An arginine on a helix of the transcription factor Spi-C, from Percomorphaceae, was the landmark of this site. Its neighbours on the target surface included a proline-rich loop and several nonpolar side chains, and the binder facing them was a nanobody. All structures and binding outcomes described here were computed, with no measurement behind them.

Target sequence: GRRLRLFHFLFEMLQDPSMAHCLSWAPAPPGVFSFSSRNKDQVAALWGQRKGNKRPMTYQKMSRALRNYARSGHIFKVKKKLTYQFSRDTLTSLQKGHG

Starting nanobody: EVQLVESGGGLVQPGGSLRLSCAASGFTFSDYWMSWVRQAPGKGLEWIGTILSEGITIYNPSLKSLVTISRDNSKNTLYLQMNSLRAEDTATYYCAAYGYTPNGPITDVMSYWGQGTTVTVSS

Predicted structure:
């Protein structure tokens, strides 16, 4: 079966207005998003549930995965707390479909 | 010299529609990601959406049902269609162009901004 990816999950959350209190797009530059400091563990918990984790996921564990994306070129850490940016290629792929 | 010039702003009644244009020159338009961003009086910037290469568009989800962004690369023009306008849509609307490094982050280093066009939604 298809493997669920964290960057795809985060994009889904960013497109959902009900999740705006947890995760939101920055006004500029394009593709920049931030976690709420108050609600960031809610996002991690939802990711862990979607992934099927036996143990609760925390933001600290999820953020480690996000930093690894910088090595693969999917998501980059931005110089601002709790803030990340999708690469161009990743945004293009995500908008076209389920990859 | 890079120029982005917004137009089409003005007074519109609540419930109305408006199309804004952003005319671009001085760079290879089709290679740039283009954004619309607005600033209501006394408020911070609010992202509306970004159109990527080949017409792929990502929107602020709170505005998604009210706006459509498109581009015409043959005319070097970016468009913002706004429908069902309300008083809270009163703002200065800016277009912005962003260059990028392949496989890298999008940065402000190669960003260009227009001077804005003002939309007033009032009876």
């Amino acid at each position: 079966g298809r493997r669920l990816r964290l960057f795809h999950f985060l994009f889904e959350m960013l497109q959902d207005p009900s999740m705006a209190h947890c995760l939101s797009w920055a006004p500029a530059p394009p593709g920049v998003f931030s976690f709420s400091s108050r609600n960031k563990d809610q996002v991690a918990a939802l990711w862990g549930q979607r992934k099927g984790n036996k143990r609760p996921m925390t933001y600290q564990k999820m953020s480690r995965a996000l930093r690894n994306y910088a090595r693969s070129g999917h998501i980059f850490k931005v110089k601002k707390k709790l803030t990340y940016q999708f690469s161009r290629d990743t945004l293009t792929s995500l908008q076209k479909g389920h990859g | 010299e890079v120029q982005l010039v917004e137009s089409g702003g003005g007074l519109v009644q609540p419930g109305g529609s408006l199309r804004l244009s952003c005319a671009a020159s001085g760079f290879t338009f089709s290679d740039y990601w283009m954004s619309w961003v607005r600033q209501a009086p006394g408020k911070g910037l609010e992202w509306i959406g970004t159109i990527l290469s080949e017409g792929i568009t990502i929107y602020n989800p709170s505005l998604k049902s009210l706006v459509t962004i498109s581009r015409d690369n043959s005319k070097n023009t970016l468009y913002l269609q706004m429908n069902s306008l309300r008083a809270e849509d009163t703002a200065t609307y800016y277009c912005a162009a962003y260059g990028y490094t392949p496989n890298g982050p999008i940065t402000d280093v190669m960003s260009y901004w227009g001077q804005g066009t003002t939309v007033t939604v009032s009876s």

Numbering ran sequentially along each chain, without an antibody scheme. The landmark, target Arg88, met binder Trp33, Ser53 and Tyr100, one from each CDR. The target loop from Pro27 to Pro30 lay against both CDR and framework residues. Each step was compared with the baseline, the best design up to that point, beginning with the starting nanobody.

Step 1 changed Trp33 to Glu and Ser35 to Phe, both in CDR1; think of the pair as a large downgrade to predicted binding. The tryptophan had rested against target Pro30, Arg88 and Leu91, while the serine only grazed Pro30. The variant could not be placed reliably. Charge beside nonpolar residues or crowding by the new ring might have been responsible.

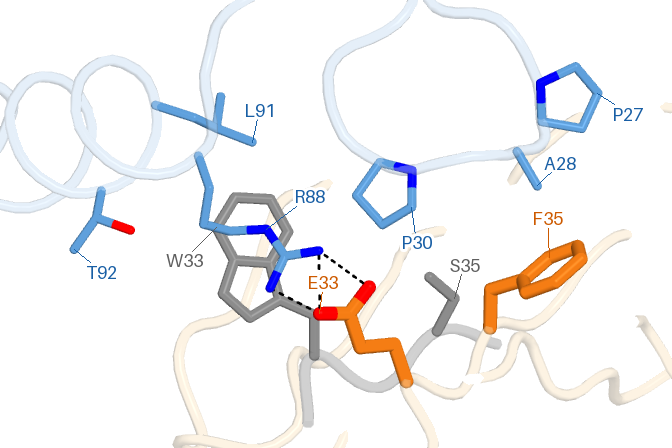
Trp33 to Glu and Ser35 to Phe, with old side chains gray, new ones orange, and target residues including Pro30, Arg88 and Leu91 blue. The close-ups each come from a single predicted structure, whose polar contacts are dashed; the text counts only contacts that most of the models share.

In step 2, given Met110 to Leu in CDR3, predicted binding stayed level. Neither side chain made a lasting contact with the target, so exchanging one nonpolar residue for another presumably left the interface undisturbed. The baseline kept methionine.

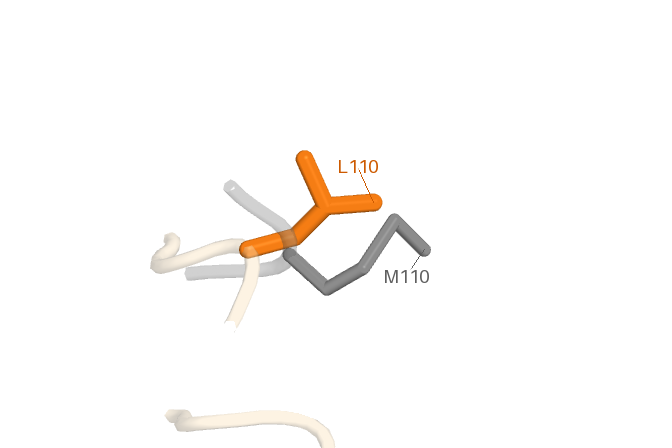
Met110 to Leu, with no target residue near enough to be drawn.

The binder bearing Thr50 to Ile in CDR2, step 3, underperformed the baseline in the predictions. Threonine had sat against target Pro30, and the variant's position was uncertain. Isoleucine retained the branching but replaced a hydroxyl with a larger hydrocarbon group, suggesting that this spot needed either the smaller size or the polarity. Threonine stayed.

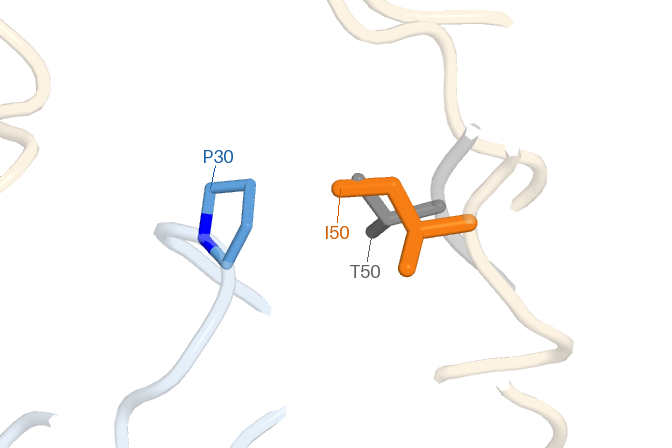
Thr50 to Ile beside target Pro30.

Computationally, the step 4 binder, carrying Asp108 to Gly in CDR3, bound far less favorably than the baseline. Aspartate had only brushed target Pro29, too slight a contact to explain the loss, and no dependable complex emerged with glycine. Perhaps the acidic side chain helped organize this version of CDR3. The mutation was discarded.

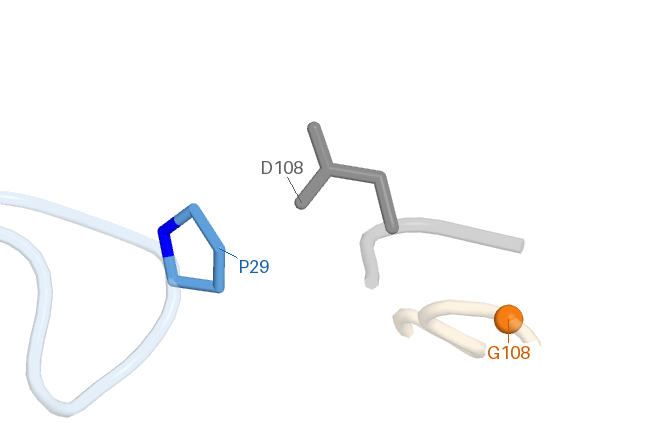
Asp108 to Gly near target Pro29, with the variant laid onto the baseline's pose.

Step 5, Tyr59 to Arg in CDR2, amounted to a neutral mutation for predicted binding. Tyrosine had skimmed target Gln15 and Trp25, whereas arginine held no steady contact. Those light touches apparently contributed little, and the baseline stood.

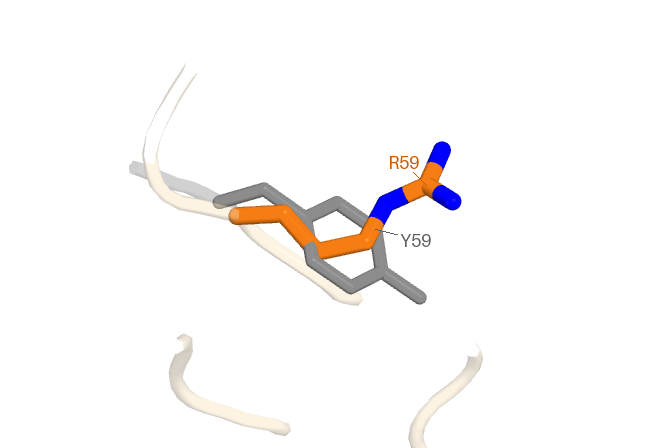
Tyr59 to Arg, with no target residue within drawing distance.

With Tyr59 to Asn and Asp108 to Tyr in step 6, predicted binding dropped. Both original residues had been marginal contacts, the first near target Gln15 and Trp25 and the second near Pro29. The variant had no clear placement and was set aside. The preceding single mutations cast more suspicion on losing aspartate, although asparagine's effect was not isolated.

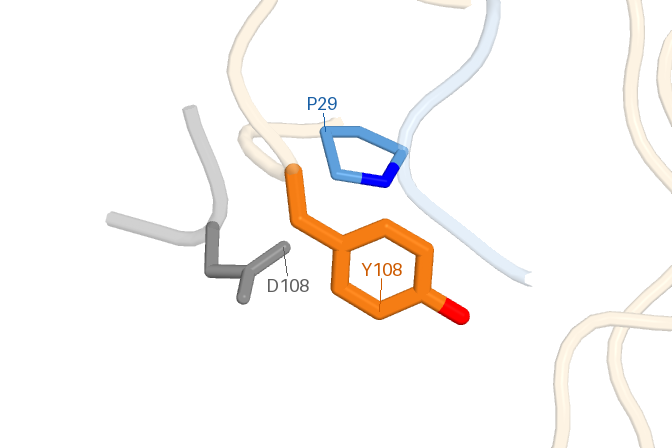
Asp108 to Tyr next to target Pro29.

In step 7, the binder bearing Pro105 to Thr in CDR3 was predicted to perform like the baseline. Both residues leaned on target Phe76. Elsewhere, binder Gly104 gained a backbone-to-backbone hydrogen bond with target Arg88, and binder Asp108 settled against target Pro29. Removing proline's constraint may have let the loop adjust, but the added contacts brought no clear advantage, and threonine was not adopted.

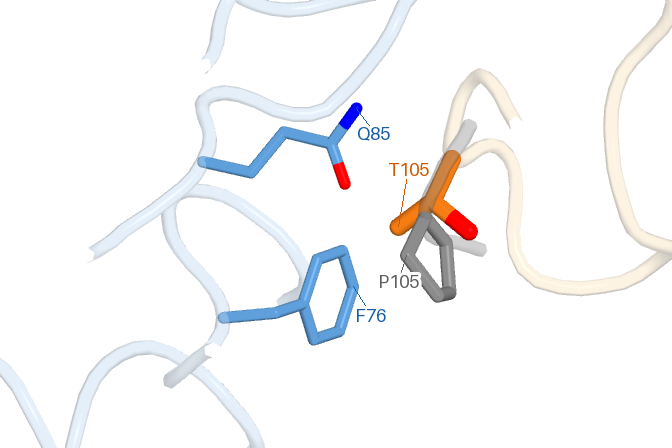
Pro105 to Thr with target Phe76 and Gln85.

Step 8 combined Ser53 to Asp in CDR2 with Ile106 to Ser in CDR3, and the computed binding compared unfavorably with the baseline. Ser53 had hydrogen-bonded to target Arg88, while Ile106 had covered target Pro30 and made a backbone hydrogen bond to Gln85. Aspartate could in principle pair with arginine, but no trustworthy structure supported that here. Either mutation could have caused the loss, and neither was kept.

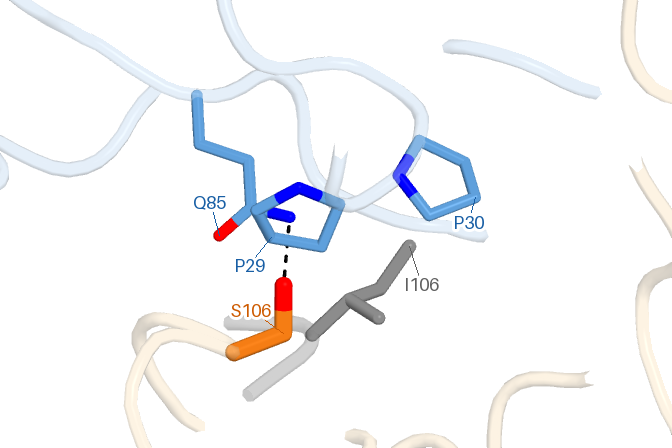
Ile106 to Ser with target Pro29, Pro30 and Gln85.

Step 9 changed Ile106 to Asn alone, a downgrade to predicted binding. It left the binder's orientation unresolved. Since a backbone hydrogen bond such as the one to target Gln85 required no particular side chain, the likelier cost was putting a polar amide where hydrocarbon had met target Pro30. Isoleucine remained.

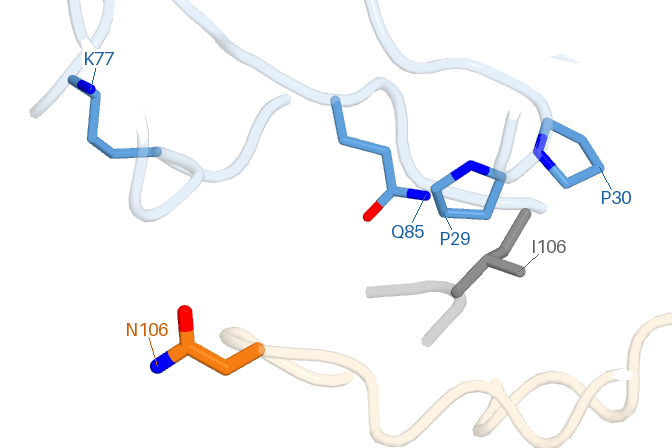
Ile106 to Asn, overlaid on the baseline's pose, with target Pro29, Pro30, Lys77 and Gln85.

Given Ser35 to Gly in CDR1 and Tyr100 to Phe in CDR3, modelled binding fell in step 10. Serine had lain at the edge of target Pro30, and tyrosine along target Arg88. Each mutation removed a hydroxyl, and glycine also allowed more backbone freedom. With two changes and no reliable complex, the cause stayed open, and the baseline was retained.

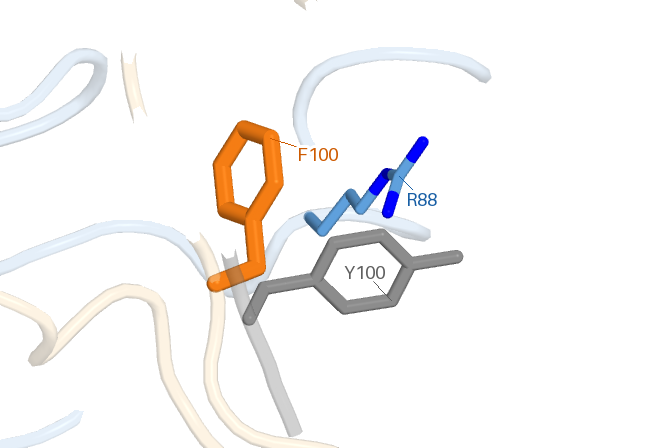
Tyr100 to Phe beside target Arg88.

The step 11 binder, bearing Ile106 to His, was predicted to underperform the baseline. Its docking was too uncertain to show whether the contacts with target Pro30 and Gln85 survived, and it was not carried forward. Histidine's flat, polar ring, like asparagine's amide, seemed a poor substitute for a branched hydrocarbon against proline.

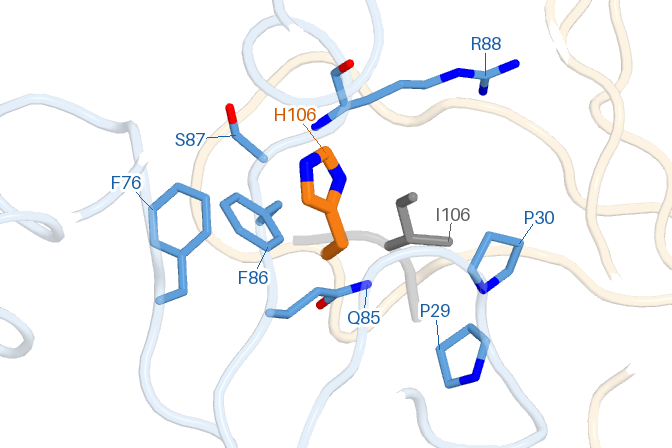
Ile106 to His among target residues including Pro30, Phe76, Gln85 and Arg88.

Carrying Ser35 to Arg in CDR1 and Ile58 to Thr in CDR2, the step 12 binder was computed to bind much less favorably than the baseline. Isoleucine had nestled against target Phe11, Leu91 and Gln95, and threonine offered that patch less nonpolar surface. Arginine meanwhile added bulk and charge where serine had scarcely reached target Pro30. Either might explain the lack of a convincing complex, and both were dropped.

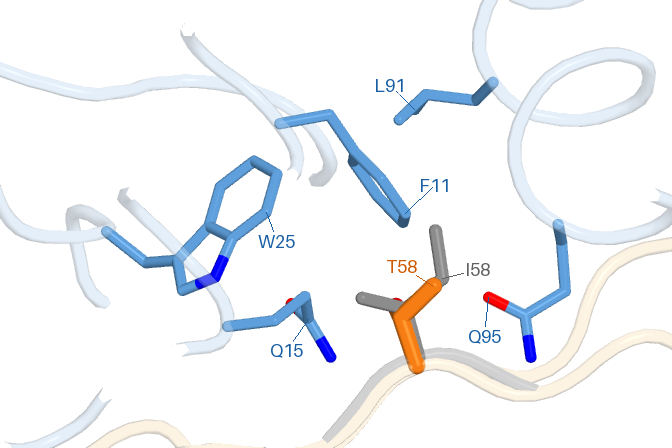
Ile58 to Thr, placed on the baseline's pose, with target residues including Phe11, Leu91 and Gln95.

Step 13 changed Tyr98 to Met in CDR3; think of it as a severe downgrade to predicted binding. Tyrosine had lain across target Pro29 and Pro30, and methionine yielded no dependable arrangement. Aromatic faces commonly pair well with proline rings, and a flexible chain probably could not supply the same broad surface. The baseline did not change.

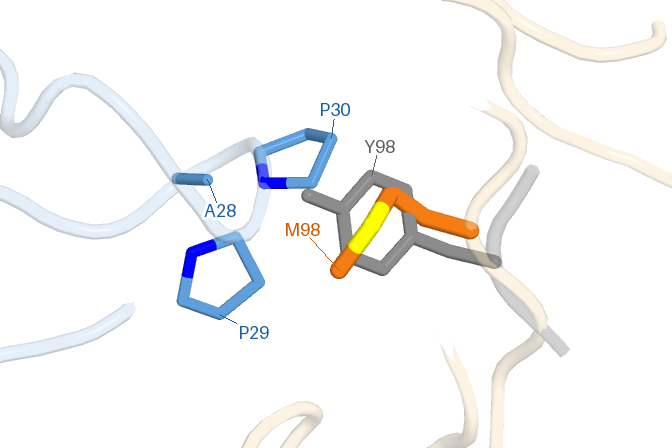
Tyr98 to Met facing target Ala28, Pro29 and Pro30.

With Asp108 to Leu in step 14, predicted binding dropped sharply. Leucine might have looked suited to target Pro29, which aspartate hardly touched, yet the variant had no secure placement and was rejected. Both glycine and leucine had now fared badly in this baseline, hinting that the carboxylate served a purpose the target contacts did not reveal.

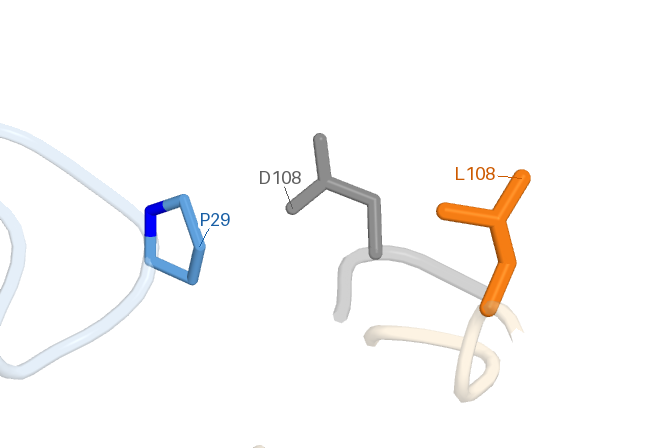
Asp108 to Leu near target Pro29, superimposed on the baseline's pose.

In step 15, the binder bearing Tyr98 to Phe outperformed the baseline in predicted binding. Phenylalanine preserved the contacts with target Pro29 and Pro30 and added Ala28. Read alongside methionine, this suggested that the nonpolar loop favored an aromatic ring and accommodated it better without a hydroxyl. This variant became the baseline.

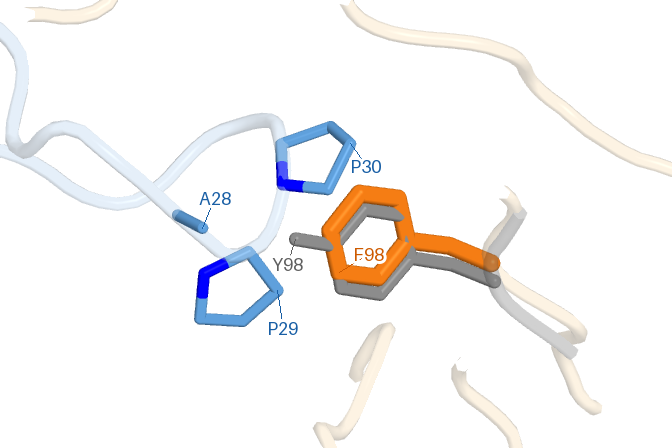
Tyr98 to Phe facing target Ala28, Pro29 and Pro30.

Computationally, the step 16 binder, carrying Pro105 to Arg, bound favorably compared with that baseline. Arginine still lay against target Phe76 and also hydrogen-bonded to the backbone of target Lys77. Binder Gly104 gained a backbone-to-backbone bond with target Arg88, but that had also appeared with threonine, without benefit. Arginine's reach and polar tip were therefore a more plausible explanation. Arg105 joined Phe98 in the baseline.

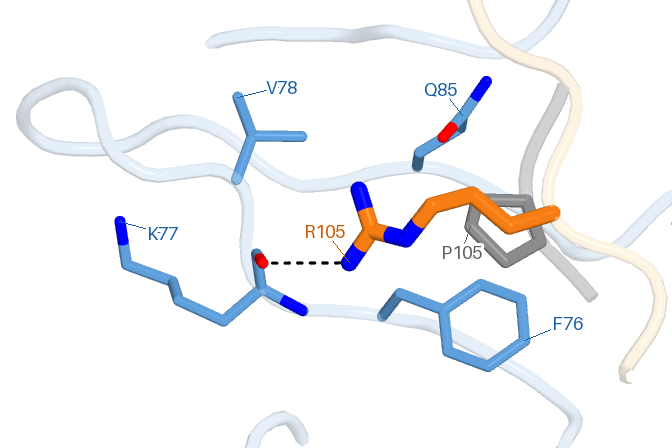
Pro105 to Arg with target Phe76, Lys77, Val78 and Gln85.

Step 17 paired Trp33 to Leu in CDR1 with Val109 to Asp in CDR3, an upgrade to predicted binding. Leucine kept contact with target Pro30 and Arg88 but gave up Leu91, while neither residue at binder position 109 engaged the target steadily. Binder Tyr100 gained a hydrogen bond to target Arg88. The smaller leucine may have made room for it, or aspartate may have influenced CDR3, so the credit belonged to the pair. Both entered the baseline.

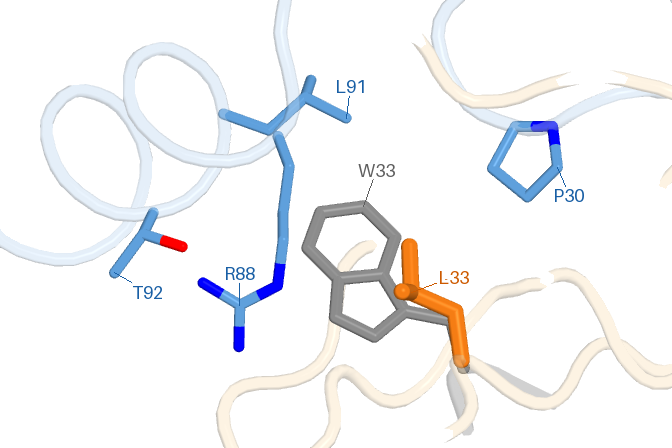
Trp33 to Leu with target Pro30, Arg88, Leu91 and Thr92.

Given Gly104 to Asn and Asp108 to Gly in CDR3, predicted binding stayed level in step 18. Asparagine retained the backbone bond to target Arg88 and added packing and a hydrogen bond with target Asp89. Binder Asp108 by now rested against target Pro29, which glycine only grazed. Binder Tyr100 also lost its bond to target Arg88, and binder Asn103 its contact with target Phe76. Gains may have offset losses, or this baseline may have depended less on aspartate than the one in step 4. Neither mutation was kept.

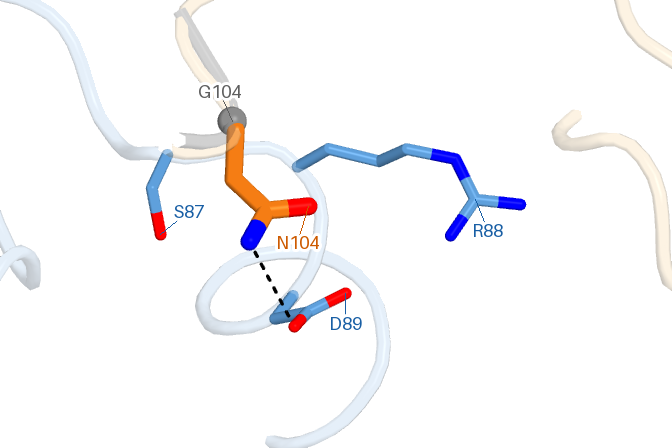
Gly104 to Asn with target Ser87, Arg88 and Asp89.

The binder bearing Asp108 to Glu, step 19, performed like the baseline in the predictions. Glutamate preserved both the negative charge and the contact with target Pro29, and its extra length apparently made little difference. Aspartate stayed.

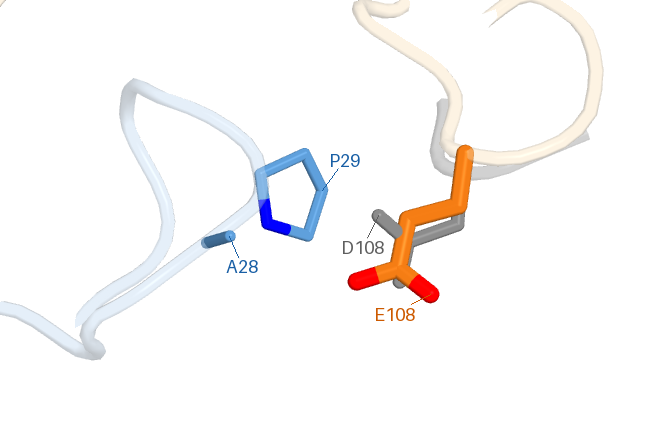
Asp108 to Glu beside target Ala28 and Pro29.

The best design overall was the step 17 variant, which carried Trp33 to Leu, Tyr98 to Phe, Pro105 to Arg and Val109 to Asp. Its predicted binding was far better than that of the start, and its interface was modelled with confidence.

Final nanobody: EVQLVESGGGLVQPGGSLRLSCAASGFTFSDYLMSWVRQAPGKGLEWIGTILSEGITIYNPSLKSLVTISRDNSKNTLYLQMNSLRAEDTATYYCAAFGYTPNGRITDDMSYWGQGTTVTVSS

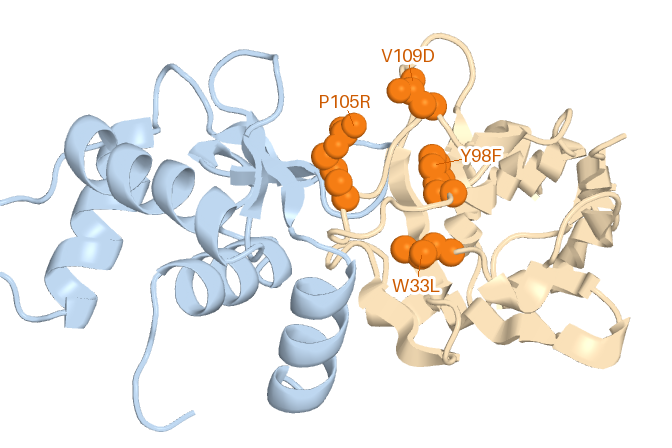
The whole final complex, with the target pale blue, the binder pale orange and side chains that differ from the start as orange spheres.

Taken together, the predictions favored a close, largely nonpolar fit around the target's proline-rich loop. On the binder, that meant phenylalanine at 98, isoleucine at 106 and compact threonine at 50, supported by framework Leu45, Trp47 and Trp113. Target Arg88 was met by packing from binder Leu33 and hydrogen bonds from Ser53, Tyr100 and the Gly104 backbone. Binder Leu52, Ile56 and Ile58 supplied hydrocarbon farther along the same target helix. Arginine was preferred at binder position 105, against target Phe76, although its bond to Lys77 was absent from the final interface.

The predictions disfavored methionine at binder position 98, polar replacements at 106 and isoleucine at 50. Every variant that altered binder Ser35 also lost ground, though always with a second mutation present. An acidic residue was the safest choice at 108, where glycine was tolerated only in a later baseline alongside Asn104. Binder positions 59 and 110, with little or no target contact, each accepted a single substitution without predicted gain or loss.